# Designing a Minibinder Against a BlaI/MecI/CopY Family Transcriptional Regulator

The target is a BlaI/MecI/CopY family transcriptional regulator from an Oscillospiraceae bacterium.

Target sequence: MKEISLGSLEENFAHIIWNAKEITSSELIRVCEKEFNWKRTTTYTVLKRLCNKGLFKSEGGIVSVVMTEEEYKANQSQHFIKTSFGDSLPAFFCAFTKGRKLSKEEVNYLADLVDEYKEKK

Starting design, the first template: MSSYPGISRRSRRLIEIALHVTVRYGDRLEAELEREYRQAKSGEEAEEIANAYLIHKALLRKLNAQ

Predicted complex (target, then binder):
């Protein structure tokens, strides 16, 4: 199991590539300049870092996905459970519920996430 | 663009993790929760595990619905 840790800016950047599935370096630079006000060098530095972490690869000016967004989220979840709950799925799930009902907003949020997950499959 | 201002960032993250765990480990998590329930050391612990089990089953049902 690979452990992957990304900061908020790196996650925002990664979402551009995951949504595109495949994107040229030139277009990636243009998008990051527009969305984040990043310089070309910043975009290349962050891209290289994420490629080294195993998320993406860059070949011949084309950036493609190595680890899908779902695989990344699974990795984050496993890492969180490993470090905070001693790798115990039951301990996490019991703490998550804490003997309480989810609020109406939390139920609606979960329902939206389920719908989004089903649509992406 | 989800707008859920009544939910903290921590709660949203925990809900996301619960979904991904259920998707990836659904049947295994169910079995592990059943085992923990049988091994509970107090009525309070058993009740917490039972509640978690019911929520997990409800989530699995929604994920499998057509």
């Amino acid at each position: 199991m690979k452990e992957i840790s990304l900061g908020s800016l790196e996650e925002n950047f990664a979402h551009i590539i995951w949504n595109a599935k495949e994107i040229t370096s030139s277009e990636l630079i243009r998008v990051c300049e527009k969305e984040f006000n990043w310089k070309r060098t910043t975009t290349y530095t962050v891209l290289k870092r994420l490629c080294n972490k195993g998320l993406f690869k860059s070949e011949g000016g084309i950036v493609s996905v190595v680890m899908t967004e779902e695989e990344y989220k699974a990795n984050q979840s496993q890492h969180f459970i490993k470090t905070s709950f001693g790798d115990s799925l039951p301990a996490f799930f019991c703490a998550f519920t804490k003997g309480r009902k989810l609020s109406k907003e939390e139920v609606n949020y979960l329902a939206d996430l389920v719908d989004e997950y089903k649509e992406k499959k | 663009m989800s707008s859920y201002p009544g939910i903290s960032r921590r709660s949203r993250r925990l809900i996301e993790i619960a979904l991904h765990v259920t998707v990836r480990y659904g049947d295994r998590l169910e079995a592990e929760l059943e085992r923990e329930y049988r091994q509970a050391k107090s009525g309070e612990e058993a009740e917490e595990i039972a509640n978690a089990y019911l929520i997990h089953k409800a989530l699995l049902r929604k994920l499998n619905a057509q």

Every structure here is a computed model, and whether a mutation raises, lowers or preserves binding is likewise judged by computation, not measured.

## L14→Q with I15→T

Consider L14→Q together with I15→T, neighbors on the binder's helix 1. In the template, L14 rests against the target's F80 and F96, while I15 touches the target's F96, E106, Y109 and L110. Does this variant raise, lower, or preserve binding to the target?

Prediction: Lowers it. Neither new side chain settles into a reliable position, so no replacement contacts can be named. A likely reason is that both mutations put polar groups where greasy ones met aromatic and aliphatic target residues. The two are changed together, so neither can be blamed alone. The template stays as it was.

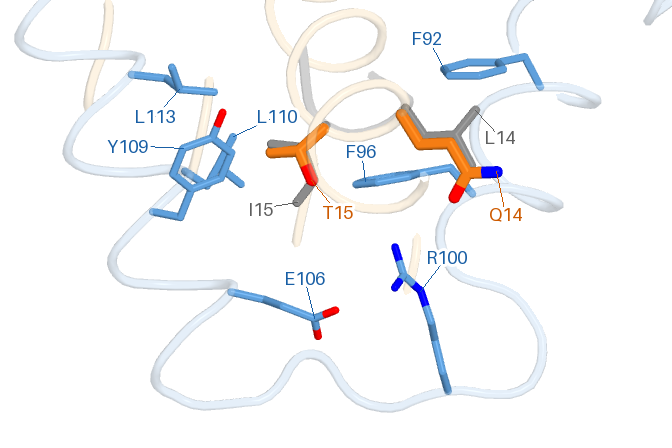
Close-up of L14→Q and I15→T, with the old side chains in gray, the new ones in orange, and target residues F92, F96, R100, E106, Y109, L110 and L113 in blue. The close-ups each come from a single predicted structure, whose polar contacts are dashed; the description keeps to bonds found in a majority of the models.

## R12→K, R13→Y and E16→Y

Three helix 1 residues change at once. In the template, R12 lies against the target's Y109, R13 only grazes the target's Q76, and E16 hydrogen-bonds to Y109 while also touching L113. How would you describe the impact of R12→K, R13→Y and E16→Y on binding?

Prediction: Negligible, most likely. The model places none of the three new side chains with confidence, so the contacts do not explain why the loss of E16's hydrogen bond goes unpunished. The variant is not carried forward.

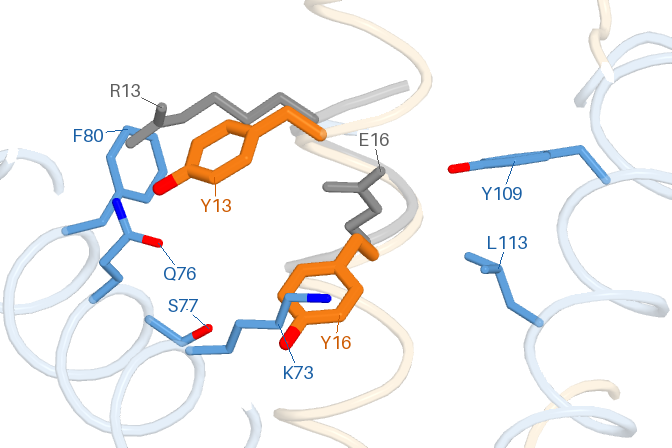
Close-up of R13→Y and E16→Y, with target residues K73, Q76, S77, F80, Y109 and L113 drawn.

## N51→Q

On helix 2 of the binder, N51 sits at the edge of the interface, only brushing the target's T97 and R100. Does N51→Q weaken or strengthen the grip of this binder on the target?

Prediction: Neither; the grip is essentially unchanged. Q51 makes no lasting contact with the target. The likely reason is modest chemistry: Q carries the same amide group as N on a slightly longer chain, at a position that contributes little to begin with. The template keeps N51.

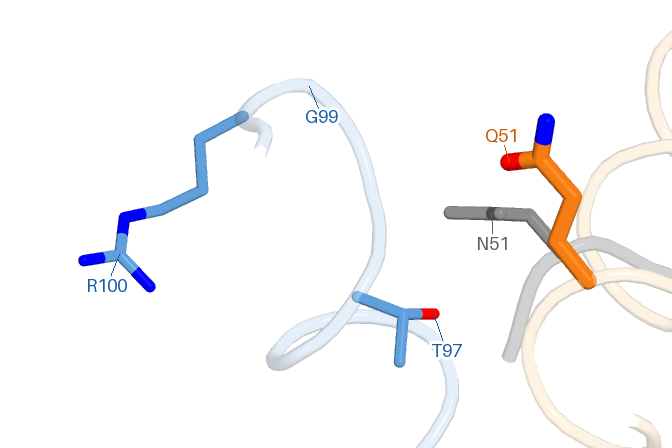
Close-up of N51→Q, with target residues T97, G99 and R100 drawn.

## Y4→R

Consider Y4→R, in the loop before helix 1. The template's Y4 touches the target's E105, N108 and Y109, and its side chain hydrogen-bonds to D112 and to the backbone of N108. Does the mutation raise, lower, or preserve binding to the target?

Prediction: Preserves it. That is perhaps surprising for a residue with so many contacts, and R4 has no dependable placement to account for it. One possible reason is charge: a positive side chain should be at ease near the acidic E105 and D112. The template keeps Y4.

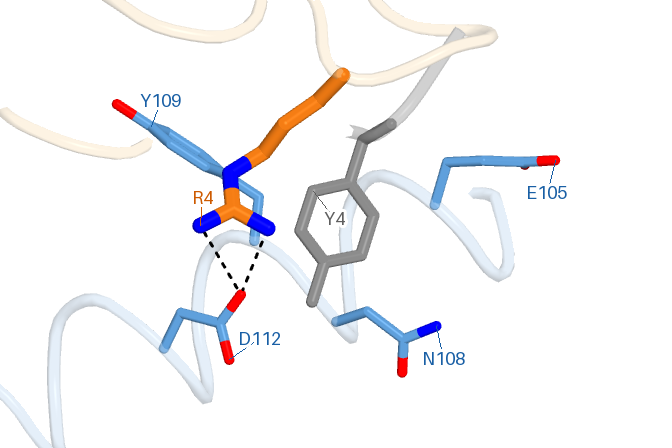
Close-up of Y4→R, with target residues E105, N108, Y109 and D112 drawn.

## L33→I with E36→W

Toward the end of helix 1, the template's L33 and E36 both rest on one target residue, P90. How would you describe the impact of changing them together, L33→I and E36→W, on binding?

Prediction: Negative, most likely. Neither I33 nor W36 is positioned with any certainty, so the contacts offer no explanation. Nor can the loss be assigned to one mutation: the first is a subtle change of shape, the second swaps a charged side chain for a large aromatic one. The template is unchanged.

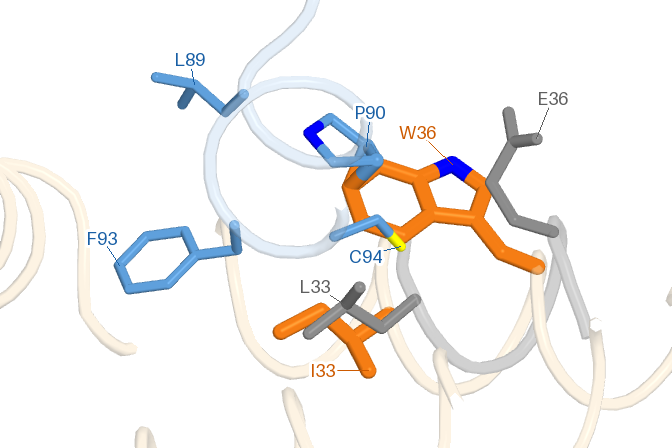
Close-up of L33→I and E36→W, with target residues L89, P90, F93 and C94 drawn.

## I17→V with H20→Y

Two more helix 1 positions change here. The template's I17 touches the target's S77, F80 and F92, and H20 lies against the target's K73. Does I17→V with H20→Y weaken or strengthen the grip of this binder on the target?

Prediction: Strengthens it. V17 keeps all three of its partners and adds I81. Y20 now contacts the target's A74, S77 and Q78, and hydrogen-bonds to Q78. A plausible reason is that tyrosine offers both a broad aromatic face and a polar hydroxyl, though the pairing leaves the credit shared. Both mutations enter the template.

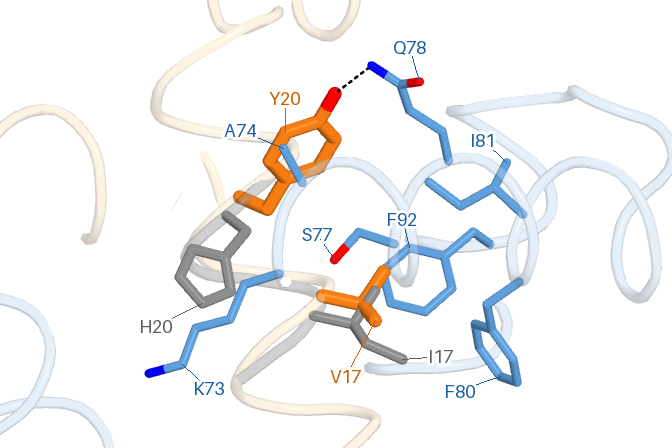
Close-up of I17→V and H20→Y, with target residues K73, A74, S77, Q78, F80, I81 and F92 drawn.

## A18→N

Consider A18→N, in the middle of helix 1. The template's A18 is a small side chain lying against two aromatic target residues, F92 and F96. Does the mutation raise, lower, or preserve binding to the target?

Prediction: Lowers it. N18 has no trustworthy placement in the model. Because this mutation is made alone, the loss belongs to it, and the likely reason is that asparagine is both larger and more polar than alanine, a poor match for aromatic surroundings. The template keeps A18.

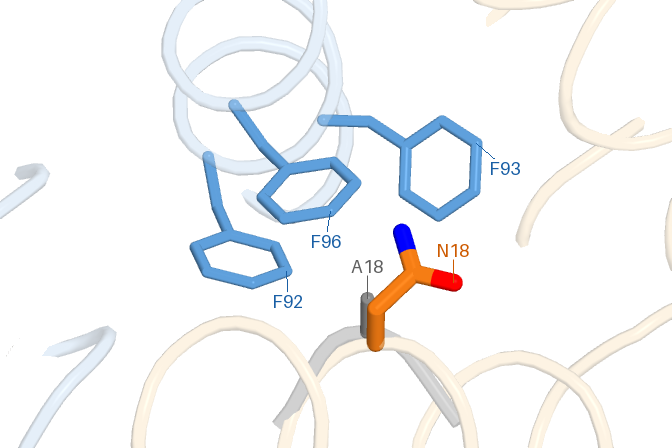
Close-up of A18→N, with target residues F92, F93 and F96 drawn.

## S11→R

Near the start of helix 1, the template's S11 hydrogen-bonds to the target's R100 and E106. How would you describe the impact of S11→R on binding?

Prediction: Positive, most likely. R11 forms a salt bridge with the target's E106, touches F96, and hydrogen-bonds to the backbone of F96. Elsewhere, a salt bridge between the binder's E48 and the target's K98 disappears, yet the balance is still favorable. The probable reason is charge pairing: arginine can meet E106 with a full positive charge, which serine lacks. R11 joins the template.

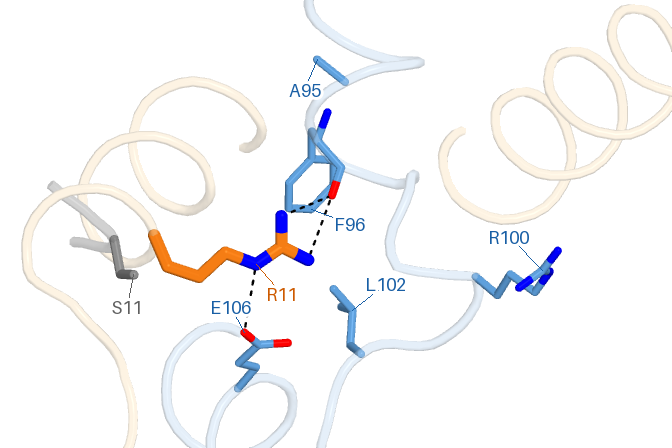
Close-up of S11→R, with target residues A95, F96, R100, L102 and E106 drawn.

## S3→K

S3 sits in the binder's first loop and has no steady contact with the target. Does S3→K weaken or strengthen the grip of this binder on the target?

Prediction: Neither; the grip is about the same. K3 does gain a salt bridge with the target's D112. A likely reason it brings no visible benefit is that charged groups must give up some of their water to pair, which can cancel much of the gain. The template keeps S3.

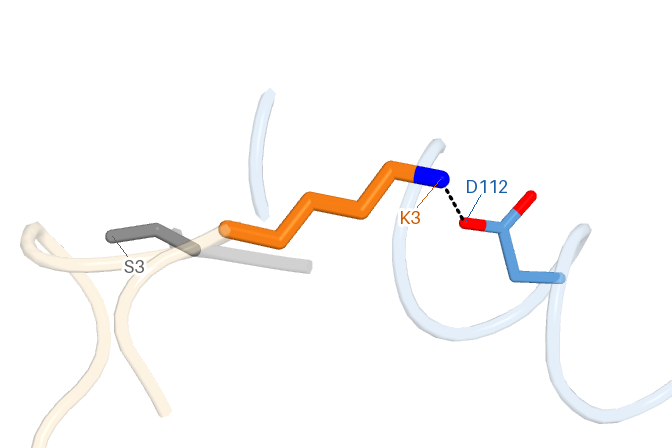
Close-up of S3→K, with target residue D112 drawn.

## V21→T with I55→F

Consider V21→T on helix 1 together with I55→F on helix 2. In the template, V21 touches the target's L89 and F92, and I55 touches F93 and T97. Does this variant raise, lower, or preserve binding to the target?

Prediction: Raises it. F55 keeps F93 and T97 and adds the target's F96, L102 and L110, while T21 shifts to I81 and F93. R11 lets go of F96 but L14 picks it up. The larger aromatic ring at position 55 is a likely reason, though T21 arrives with it and may share the credit. Both mutations are carried forward.

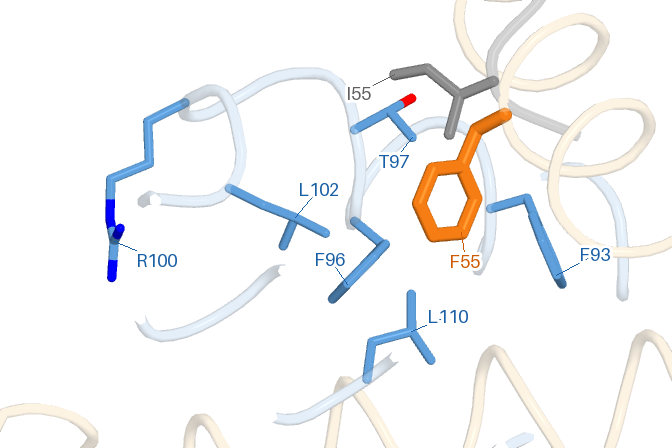
Close-up of I55→F, with target residues F93, F96, T97, R100, L102 and L110 drawn.

## R12→S with F55→N

The template's R12, on helix 1, lies against the target's Y109. F55, on helix 2, touches the target's F93, F96, T97, L102 and L110. How would you describe the impact of R12→S with F55→N on binding?

Prediction: Negative, most likely, and by a large margin. S12 still touches Y109, but N55 retains only T97. In the loop, Y4 loses contacts with E105 and N108, and G6 loses its backbone hydrogen bond to E105. The likely reason is that a small polar side chain cannot fill the space of an aromatic ring, although R12→S may contribute. The template is unchanged.

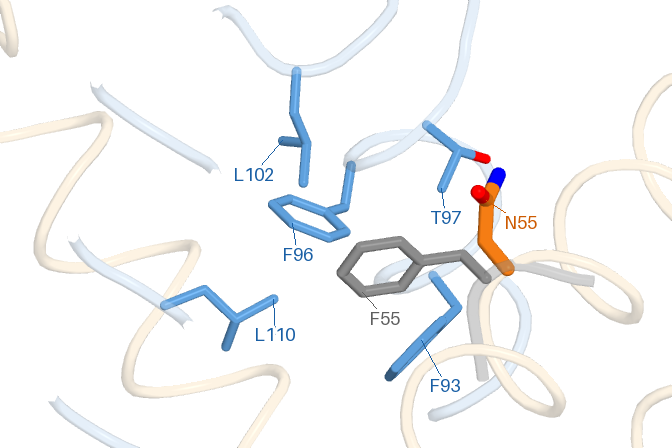
Close-up of F55→N, with target residues F93, F96, T97, L102 and L110 drawn.

## Y25→Q with N51→R

On helix 1, the template's Y25 hydrogen-bonds to the target's Q78 and touches L89. On helix 2, N51 barely reaches T97. Does Y25→Q with N51→R weaken or strengthen the grip of this binder on the target?

Prediction: Strengthens it. Q25 still touches Q78 and L89, without the hydrogen bond, and R51 makes firmer contact with T97. Nearby, the binder's R28 gains a salt bridge with the target's D87 and a hydrogen bond to its backbone. That new charge pairing may be the reason, but the contacts cannot divide the credit between the mutations. Both enter the template.

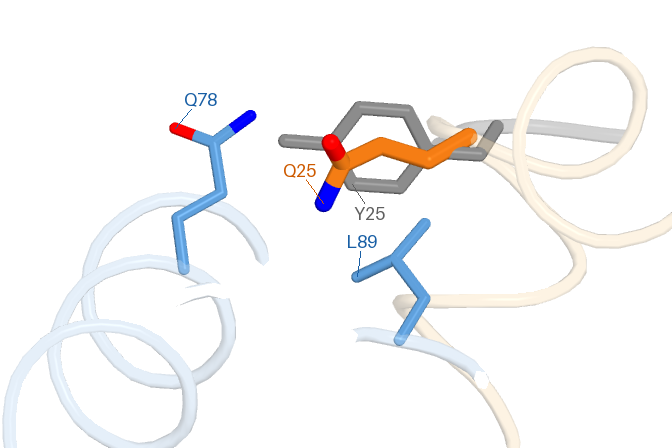
Close-up of Y25→Q, with target residues Q78 and L89 drawn.

## G6→H with F55→W

Consider G6→H in the first loop with F55→W on helix 2. The template's G6 makes a backbone hydrogen bond to the target's E105, and F55 touches F93, F96, T97, L102 and L110. Does this variant raise, lower, or preserve binding to the target?

Prediction: Preserves it. H6 keeps the backbone hydrogen bond and adds a second one to E105. W55 keeps every partner except L102. A fair inference is that position 55 accepts another large aromatic without rewarding the extra size. The template keeps G6 and F55.

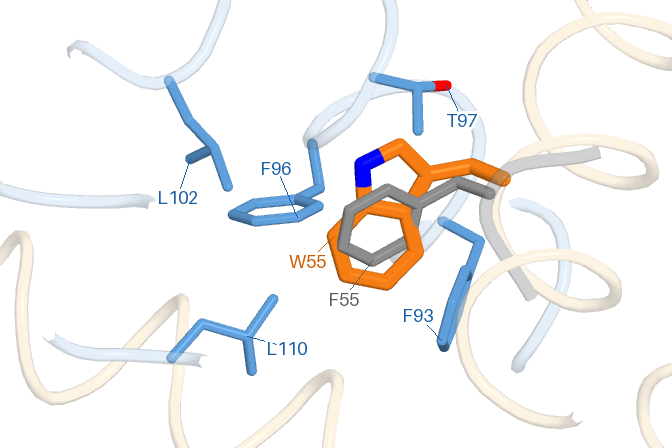
Close-up of F55→W, with target residues F93, F96, T97, L102 and L110 drawn.

## I49→F

I49, on helix 2, makes only a faint contact with the target's C94. How would you describe the impact of I49→F on binding?

Prediction: Negligible, most likely. F49 sits more firmly against C94, and the binder's Y4 picks up a contact with D112. The probable reason for so little effect is that the bigger ring still meets just one small target residue. The template keeps I49.

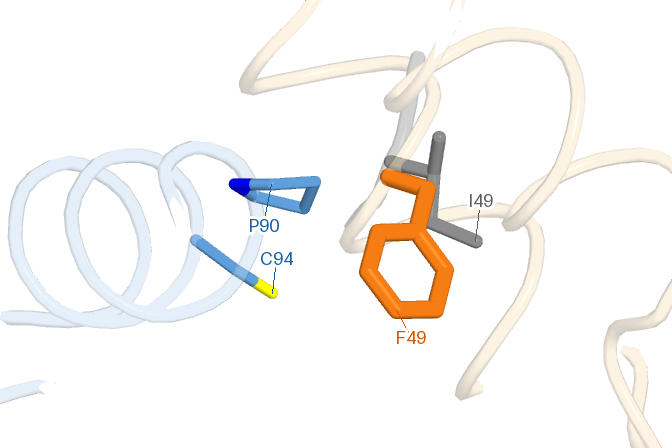
Close-up of I49→F, with target residues P90 and C94 drawn.

## R13→F, K62→A and L63→V

The template's R13, on helix 1, has no steady contact with the target. On helix 2, K62 makes a backbone hydrogen bond to the target's K118, and L63 touches V114 and Y117. Does this triple variant weaken or strengthen the grip of this binder on the target?

Prediction: Strengthens it. F13 now contacts the target's Q76 and F80, and V63 keeps both of its partners. A62 loses the hydrogen bond and only skims V114 and K118. The aromatic contact made by F13 is a likely reason, but the three mutations are never separated. All of them join the template.

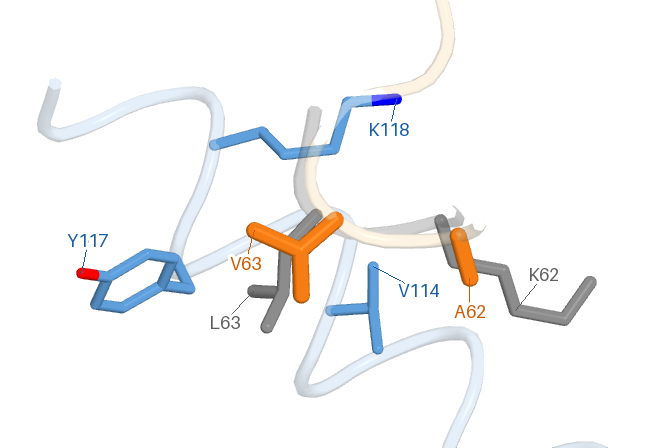
Close-up of K62→A and L63→V, with target residues V114, Y117 and K118 drawn.

## R11→M, L14→D and Q25→Y

Consider three helix 1 mutations: R11→M, L14→D and Q25→Y. The template's R11 forms a salt bridge with the target's E106 and hydrogen-bonds to the backbone of R100, despite the like charge there. L14 touches F80 and F96, and Q25 touches Q78 and L89. Does this variant raise, lower, or preserve binding to the target?

Prediction: Lowers it. M11 touches F96 and E106 but has no salt bridge, D14 loses F80, and Y25 gains a hydrogen bond to Q78. The likely reason is lost charge pairing at 11 plus a charge placed beside aromatics at 14, with the shares unknown. The template is unchanged.

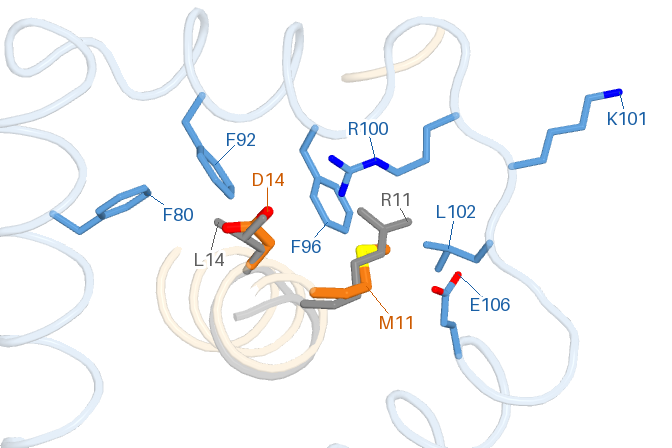
Close-up of R11→M and L14→D, with target residues F80, F92, F96, R100, K101, L102 and E106 drawn.

## R28→Q with H56→F

The template's R28, on helix 1, forms a salt bridge with the target's D87, hydrogen-bonds to that residue's backbone, and touches L89. H56, on helix 2, lies against F93. How would you describe the impact of R28→Q with H56→F on binding?

Prediction: Negligible, most likely. Q28 keeps only L89, and F56 still touches F93. The lost salt bridge may matter little, or F56 may offset it; the pairing hides which. The template keeps R28 and H56.

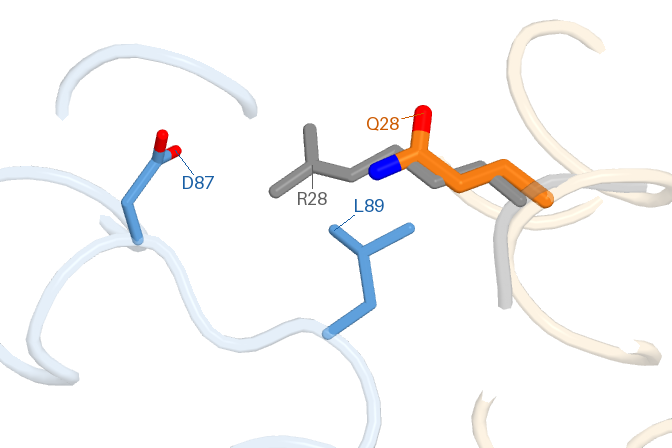
Close-up of R28→Q, with target residues D87 and L89 drawn.

## The final design

The overall best is the template as it stands after R13→F, K62→A and L63→V joined the earlier gains: I17→V, H20→Y, S11→R, V21→T, I55→F, Y25→Q and N51→R. It is predicted to bind far better than the starting design.

Final design: MSSYPGISRRRRFLIEVALYTTVRQGDRLEAELEREYRQAKSGEEAEEIARAYLFHKALLRAVNAQ

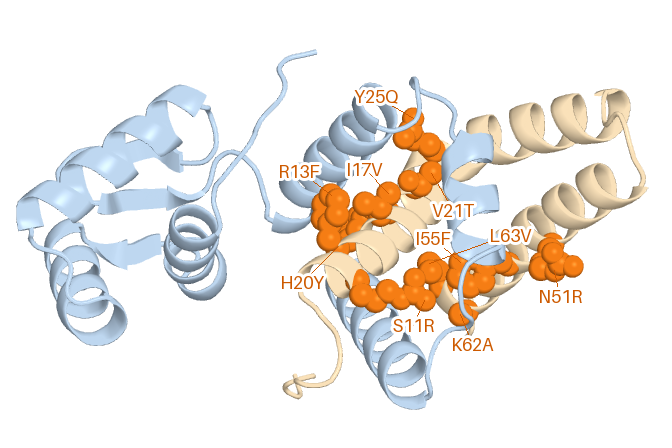
The whole final complex, with the target in pale blue, the binder in pale orange, and the side chains that differ from the start as orange spheres.

## What this target wants from a binder

The predictions favor a greasy helix 1 face against the target's aromatic residues. Positions 14 and 15 do best as L and I: polar replacements appear only in losing variants, though never alone. Position 18 wants something small and nonpolar, and here the evidence is cleaner, since A18→N loses by itself. V17 and Y20 arrive together in a gain, and Y20's exact partners shift between models.

Position 55 on helix 2 appears to want a large aromatic side chain. F arrives with a gain, W holds level, and N accompanies the heaviest loss, each time with a second mutation present. F13 also comes with a gain, but so do its two companions, and Y13 showed no benefit in a different combination.

Charge seems to pay best at position 11, where R pairs with the target's E106; S11→R gains on its own. Other charge pairs look less decisive: K3 reaches D112 without benefit, and R28 can become Q, alongside H56→F, at no predicted cost.

The edges are forgiving. Y4→R, N51→Q and I49→F each leave predicted binding about where it was. Near the target's P90, keeping L33 and E36 is the safer choice, for reasons the contacts do not reveal. Above all, the predictions advise against placing polar side chains among the target's F80, F92, F93 and F96.